Shaping a Minibinder Against a VapC Toxin

Our target was a VapC family toxin from a type II toxin-antitoxin system in Methylococcaceae. Its sequence was: MNLLLDTHILLWTLAKPKQLPKKAAEAIYLADTVFFSPVNLWEIGIKSTIWPEFGIKRIEDIHAGALKSNLQELVITASDTMLATQLAMIHRDPFDRLLIAQSHNKQYQLVTVDDKIAQYQLPYIMSV

We started from this 77-residue minibinder: MSLRTRLRRRLDRIPLFYAYVVYEDPDLAGEISEEAVERATERLSAEVEAMDDEELERFDRAFKEAVRERLAELDRQ

The two are predicted to dock like this:
Amino acid sequence: MNLLLDTHILLWTLAKPKQLPKKAAEAIYLADTVFFSPVNLWEIGIKSTIWPEFGIKRIEDIHAGALKSNLQELVITASDTMLATQLAMIHRDPFDRLLIAQSHNKQYQLVTVDDKIAQYQLPYIMSV
Amino acid sequence: MSLRTRLRRRLDRIPLFYAYVVYEDPDLAGEISEEAVERATERLSAEVEAMDDEELERFDRAFKEAVRERLAELDRQ
């Protein structure tokens, strides 16, 4: 099983493991490959006022931590961006829409706590 | 990707699992150090390299069971 992490799951995995839901922890520790996206880093950088409780000073530290933890980068393609514009308007957040599109195109499991992402009810979405 | 490669990648993420378990059970940090976990991980990685396909499948099942059992124990605390 190959996973793509949403941004909250990524941050909890790297910096706040106590907050990581147990279903997510099981999936991450037993997965074949765990991916993160440049979209995760972009979202963190744009929404930096949301993340001060993680004690993270720079997004470069998150990127380095992901690589040190043997997470793999999932590059964004033109197909991902085009698909993201075509998703039903259940969720308007462009970062989350790109993650959904990447998961669709690769058939990776998107690990998420976001109820709006879960509303898509797609087989590659893992609600935790 | 081969089962051996998937297992190697999984073993490389053991430090994340250890950090998770230590947050949930701080007494474990006094029983099993981070250095001891690193040494055990290196030994397991070497064993996986030497295993045949049947041994790899047994190891994969045992590893999954051990992780699930530990997570279940943490839930009961």
């Amino acid at each position: 099983m190959n996973l793509l992490l949403d941004t909250h799951i990524l941050l909890w995995t790297l910096a706040k493991p106590k907050q990581l839901p147990k279903k997510a922890a099981e999936a991450i520790y037993l997965a074949d490959t765990v991916f993160f996206s440049p979209v995760n880093l972009w979202e963190i950088g744009i929404k930096s006022t949301i993340w001060p409780e993680f004690g993270i000073k720079r997004i470069e530290d998150i990127h380095a931590g992901a690589l040190k933890s043997n997470l793999q980068e999932l590059v964004i393609t033109a197909s991902d961006t085009m698909l993201a514009t075509q998703l039903a308007m259940i969720h308007r957040d462009p970062f989350d829409r790109l993650l959904i599109a990447q998961s669709h195109n690769k058939q990776y499991q998107l690990v998420t706590v976001d109820d709006k992402i879960a509303q898509y009810q797609l087989p590659y979405i893992m609600s935790v | 990707m081969s089962l051996r490669t998937r297992l190697r990648r999984r073993l490389d993420r053991i430090p994340l699992f250890y950090a998770y378990v230590v947050y949930e059970d701080p007494d474990l940090a006094g029983e099993i150090s981070e250095e001891a976990v690193e040494r055990a991980t290196e030994r397991l990685s070497a064993e996986v390299e030497a295993m045949d396909d049947e041994e790899l499948e047994r190891f994969d099942r045992a590893f999954k069971e051990a992780v699930r059992e530990r997570l279940a124990e943490l839930d009961r605390q």

The site ran along the target's helical surface from T13 to L30, continued through D32, T33 and V34, and took in the stretch from S69 to Q72. The binder's first helix made most of the contacts, while its fourth lay against target K22, E26 and L30. Every structure here was computed, and so was every judgment that binding rose, fell or held. Each mutation was made in the best design so far, the parent sequence.

The first trial was R9N, in the binder's first helix, where the arginine hydrogen-bonded to target T33. The predicted consequence was that binding held. Asparagine bonded to the backbone of target D32 instead, perhaps trading one polar contact for another. The parent sequence stayed as it was.

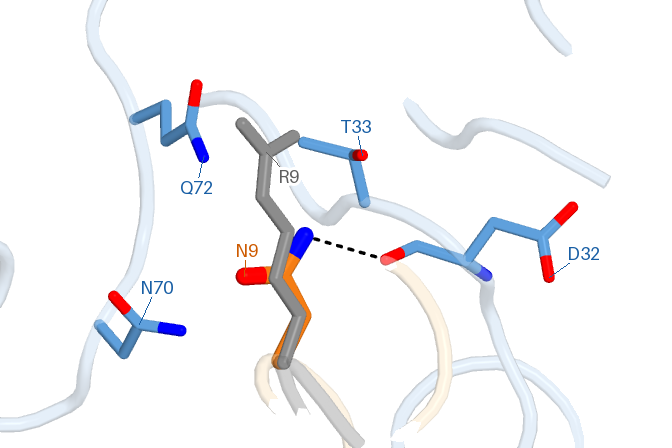
R9N is shown near target D32, T33, N70 and Q72, with the old side chain gray, the new one orange and target residues blue. Only one of the repeated predictions is pictured each time, with dashes for its possible hydrogen bonds; the text counts only contacts that most of the models share.

Next door, R10E replaced an arginine that formed a salt bridge with target D32, leaned on L30 and hydrogen-bonded to its backbone. The binding outlook was likely negative. The variant could not be placed reliably on the target. Glutamate cannot donate that hydrogen bond, and it would probably be repelled by D32.

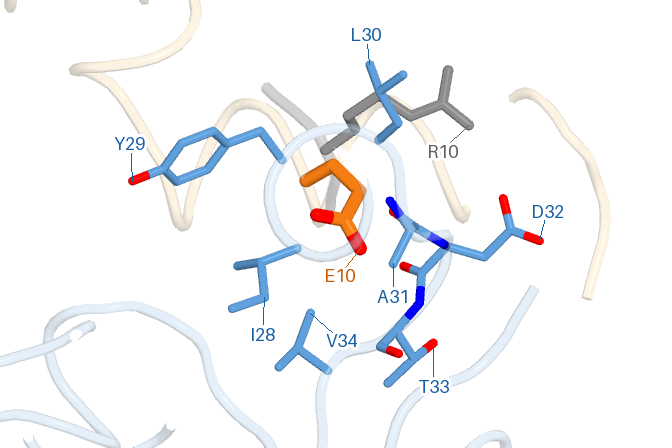
R10E is laid onto the earlier design's pose, beside target I28 through V34.

F17A, further along the same helix, removed a ring that rested against target Y29. With this mutation in the parent sequence, predicted binding declined. No dependable binding arrangement emerged, plausibly because a methyl group covers little of a tyrosine ring.

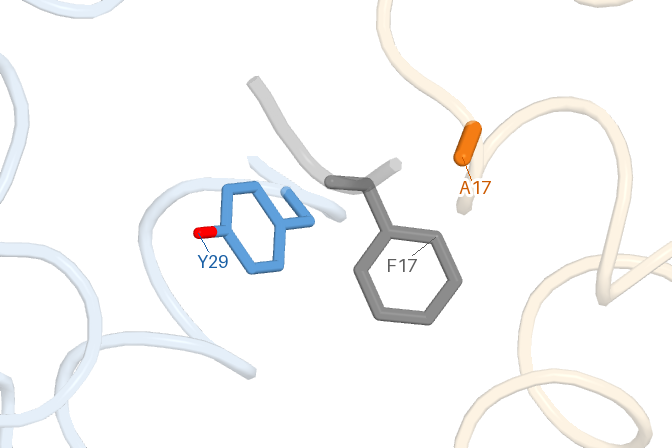
F17A is laid onto the earlier design's pose, beside target Y29.

R10M returned to the arginine that engaged target L30 and D32, substituting a long, neutral side chain. Here the computed consequence was weaker binding, again with an uncertain placement. Since both an acidic and a neutral replacement fared worse, I infer that the arginine's charge and hydrogen bonding mattered, and length alone was not enough.

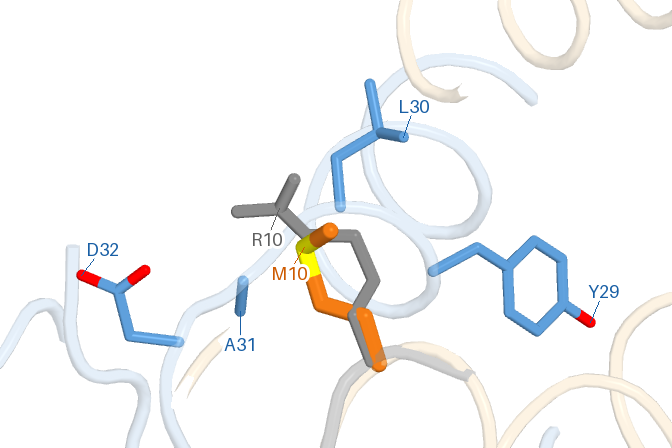
R10M is shown with target Y29, L30, A31 and D32.

In the binder's fourth helix, F63M changed a phenylalanine that touched target L30. The outlook for binding was likely neutral. Methionine made no consistent contact with the target, which suggests that the ring had contributed little there. We kept the parent sequence.

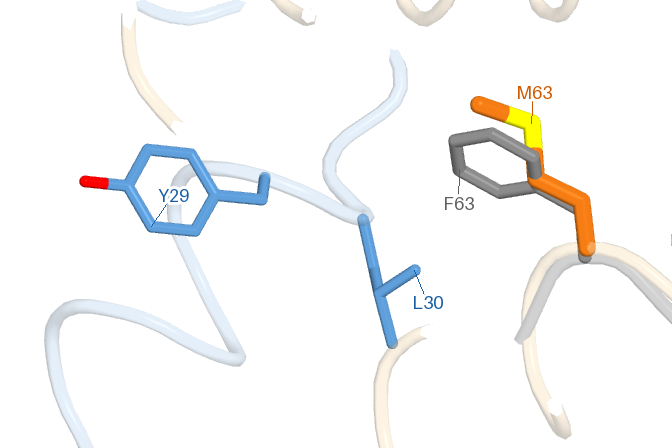
F63M is shown with target Y29 and L30.

R9Y put an aromatic ring in place of the arginine bonded to target T33. Once it was introduced, modelled binding declined, and the complex had no well-defined arrangement. A rigid ring may fit this polar patch less readily than either arginine or asparagine.

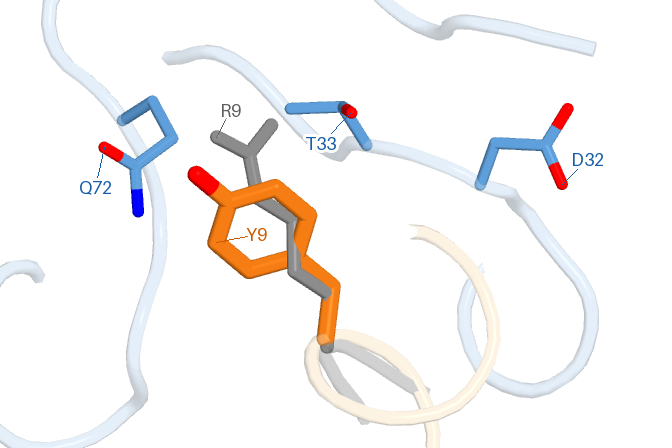
R9Y is shown with target D32, T33 and Q72.

Y23S shrank a tyrosine, late in the first helix, that lay against target P17 and K18. For this mutation, the prediction was a large improvement in binding. Serine kept both contacts, and its backbone now hydrogen-bonded to K18. Elsewhere, binder R9 settled against target T33 and Q72, and binder R10 gained a bond to the backbone of target A31, although a few contacts, including that of binder F63, disappeared. Removing the ring may have let the whole helix seat better. Y23S became the parent sequence.

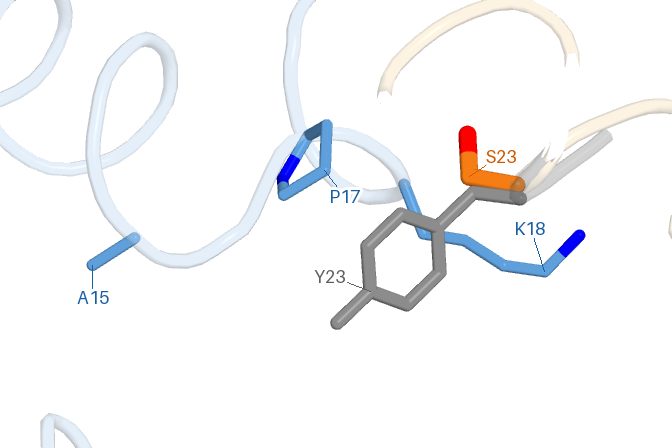
Y23S is shown with target A15, P17 and K18.

We then tried R9N in this background, where the arginine touched and hydrogen-bonded to both target T33 and Q72. This time the binding outlook was likely negative. Asparagine again bonded only to the backbone of target D32, and binder D12 lost its bond to target N70. The arginine was now doing more, which would explain why a previously tolerated mutation carried a cost.

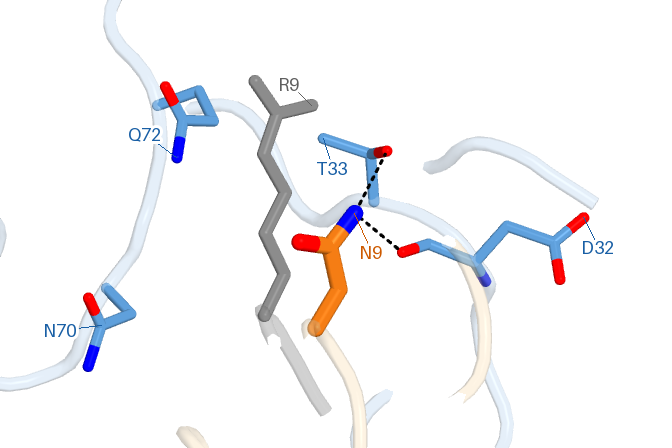
R9N is shown with target D32, T33, N70 and Q72.

R9I exchanged that same arginine, with its bonds to target T33 and Q72, for a branched hydrocarbon. In the parent sequence, it made predicted binding fall sharply, and left the binder's position uncertain. Isoleucine has no side-chain hydrogen bonds to offer, and its bulk probably suited these polar neighbours poorly.

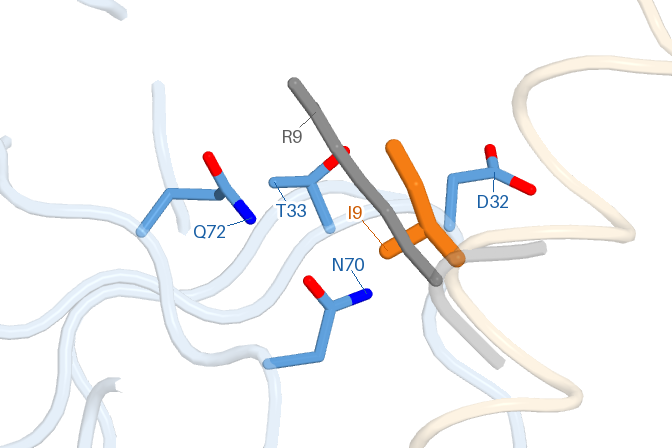
R9I is shown with target D32, T33, N70 and Q72.

D12A trimmed a first-helix aspartate that touched and hydrogen-bonded to target N70. The computed result was that binding held. Alanine sat against target S69 and N70 without the bond, so that bond appeared dispensable. The mutation was not carried forward.

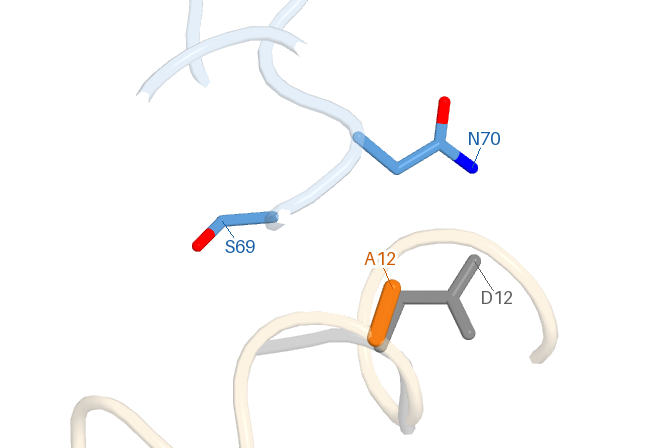
D12A is shown with target S69 and N70.

D12Q gave the same neighbour of target N70 a longer, uncharged side chain. Its binding outlook was likely negative. Glutamine kept both the contact and the hydrogen bond, but binder R9, R13 and L16 lost contact with target Q72, L71 and L14, respectively, while a few other contacts formed. Because alanine was tolerated, lost charge seems an unlikely cause; the extra length may have shifted the helix.

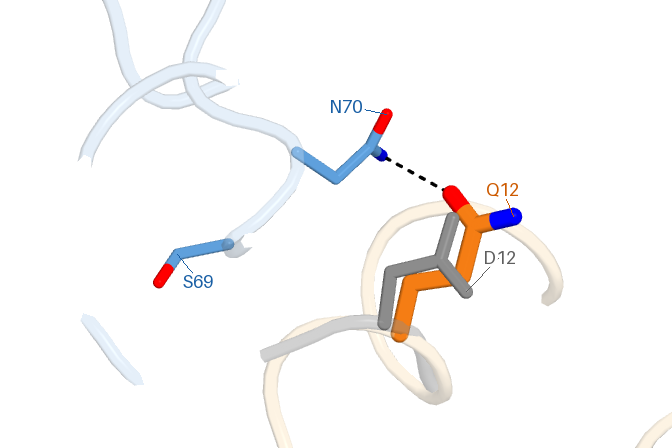
D12Q is shown with target S69 and N70.

F17S swapped the ring resting on target Y29 for a small polar group. When it entered the parent sequence, modelled binding declined steeply, and no trustworthy placement was found. Together with the alanine result, this suggests that Y29 needed a large hydrophobic partner.

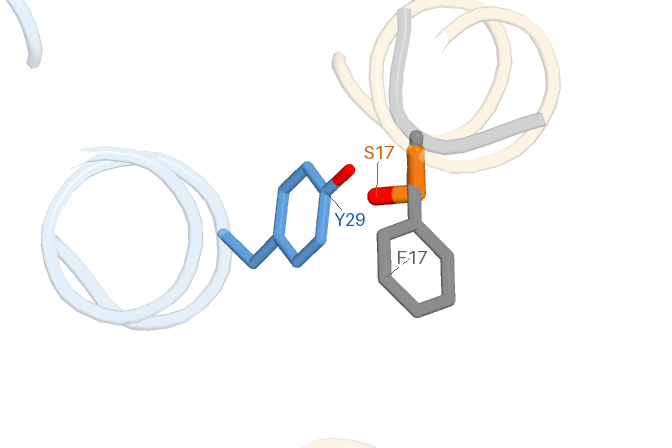
F17S is shown with target Y29.

R9A cut the arginine spanning target T33 and Q72 back to a methyl group. The predicted consequence was weaker binding. Alanine only grazed target D32 and N70. With no bulk added, the likely cause was simply the loss of arginine's reach and hydrogen bonds.

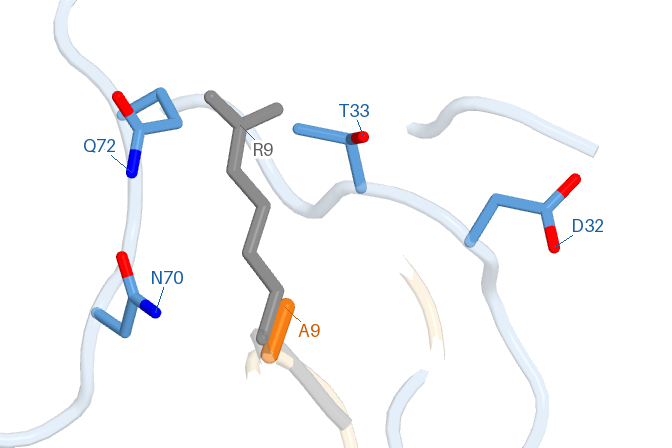
R9A is shown with target D32, T33, N70 and Q72.

S23W placed tryptophan where serine touched target P17 and K18 and bonded to K18 through its backbone. The outlook was likely negative for binding, by a wide margin. The variant had no reliable position on the target. Serine had now outperformed two aromatic residues, which points to limited room at this spot.

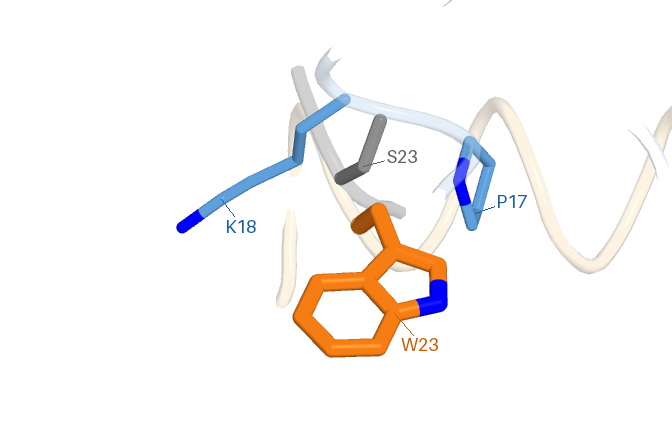
S23W is shown with target P17 and K18.

Back in the fourth helix, V67Y enlarged a valine that sat against target L30. With it in place, computed binding dropped sharply. Tyrosine reached both target Y29 and L30, yet binder R9 lost target Q72 and binder R13 lost target L71, among other rearrangements. The ring may have acted as a wedge, adding local contact while displacing the first helix.

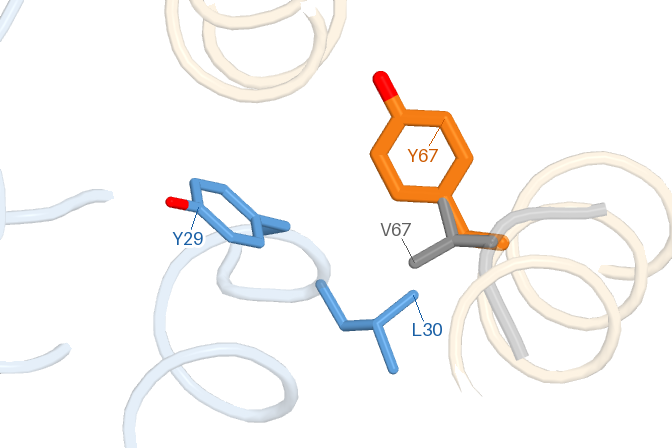
V67Y is shown with target Y29 and L30.

E24H altered a glutamate, next to binder S23, that only brushed target K18. The prediction in this case was improved binding. Histidine lay against K18, and binder S23 gained a hydrogen bond to that lysine's backbone. Glutamate might look like the natural partner for lysine, but it had formed no salt bridge, and the flat ring probably made better use of the lysine's hydrocarbon stem. Y23S/E24H became the parent sequence.

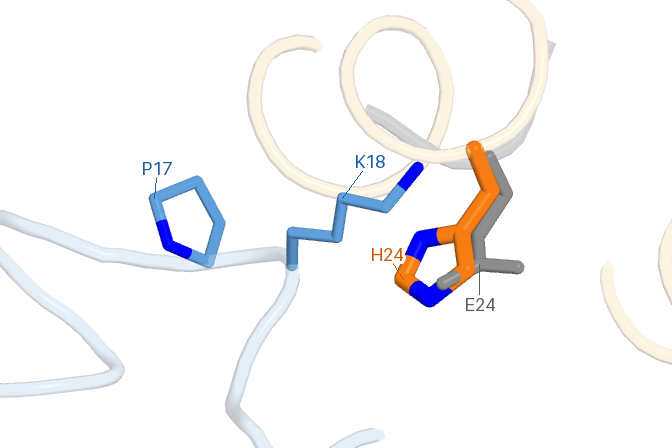
E24H is shown with target P17 and K18.

K64V shortened a fourth-helix lysine that leaned on target L30. The binding outlook was likely neutral. Valine kept the contact, binder F63 touched L30 again, and binder R68 formed a salt bridge with target E26. A nonpolar contact was apparently enough at this position, but the additions brought no clear gain, and the parent sequence stood.

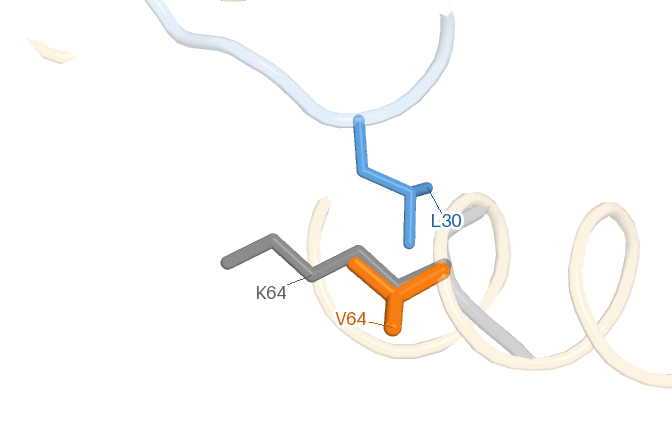
K64V is shown with target L30.

L16F enlarged a first-helix leucine that touched target L14 and S69 and made a backbone hydrogen bond to Y29. When it was introduced, predicted binding declined greatly. Phenylalanine met a different set of target residues: T13, L20, A25, I28 and Y29. Meanwhile, binder R9 lost its close fit against target T33 and Q72, and binder R10 lost its bond to target A31. The ring seems to have been accommodated by moving the helix, at the arginines' expense.

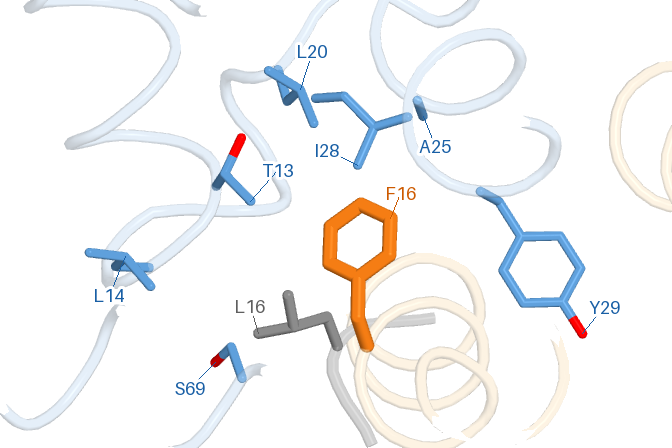
L16F is shown with target T13, L14, L20, A25, I28, Y29 and S69.

The best design overall was therefore Y23S/E24H, with a confidently modelled interface and predicted binding far better than the start. Its sequence was: MSLRTRLRRRLDRIPLFYAYVVSHDPDLAGEISEEAVERATERLSAEVEAMDDEELERFDRAFKEAVRERLAELDRQ

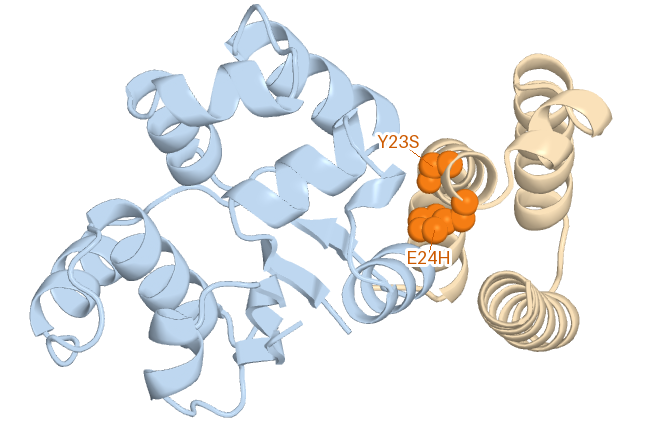
The final complex is shown with the target pale blue, the binder pale orange and the side chains that differ from the start as orange spheres.

So what does this target want? The predictions favor arginine at binder position 9, reaching target T33 and Q72, and at position 10, pairing with target D32 and bonding to the backbone at L30 and A31. In the middle of the helix, they favor keeping the large hydrophobic F17 against target Y29, and leucine over phenylalanine at position 16. Beside target P17 and K18, they favor a small serine at 23 and histidine at 24. Binder R6, R13 and Y20 also carried contacts in the final model, as did binder L71 and D75 near target E26 and K22, but none was tested.

The predictions left some freedom at binder positions 12, 63 and 64, which accepted alanine, methionine and valine, respectively. They argued against replacing R9 or R10, shrinking F17, lengthening position 12, or putting aromatic bulk at 16, 23 or 67. On this surface, they favored side chains that let the first helix stay well seated, even when a larger one would have touched more of the target.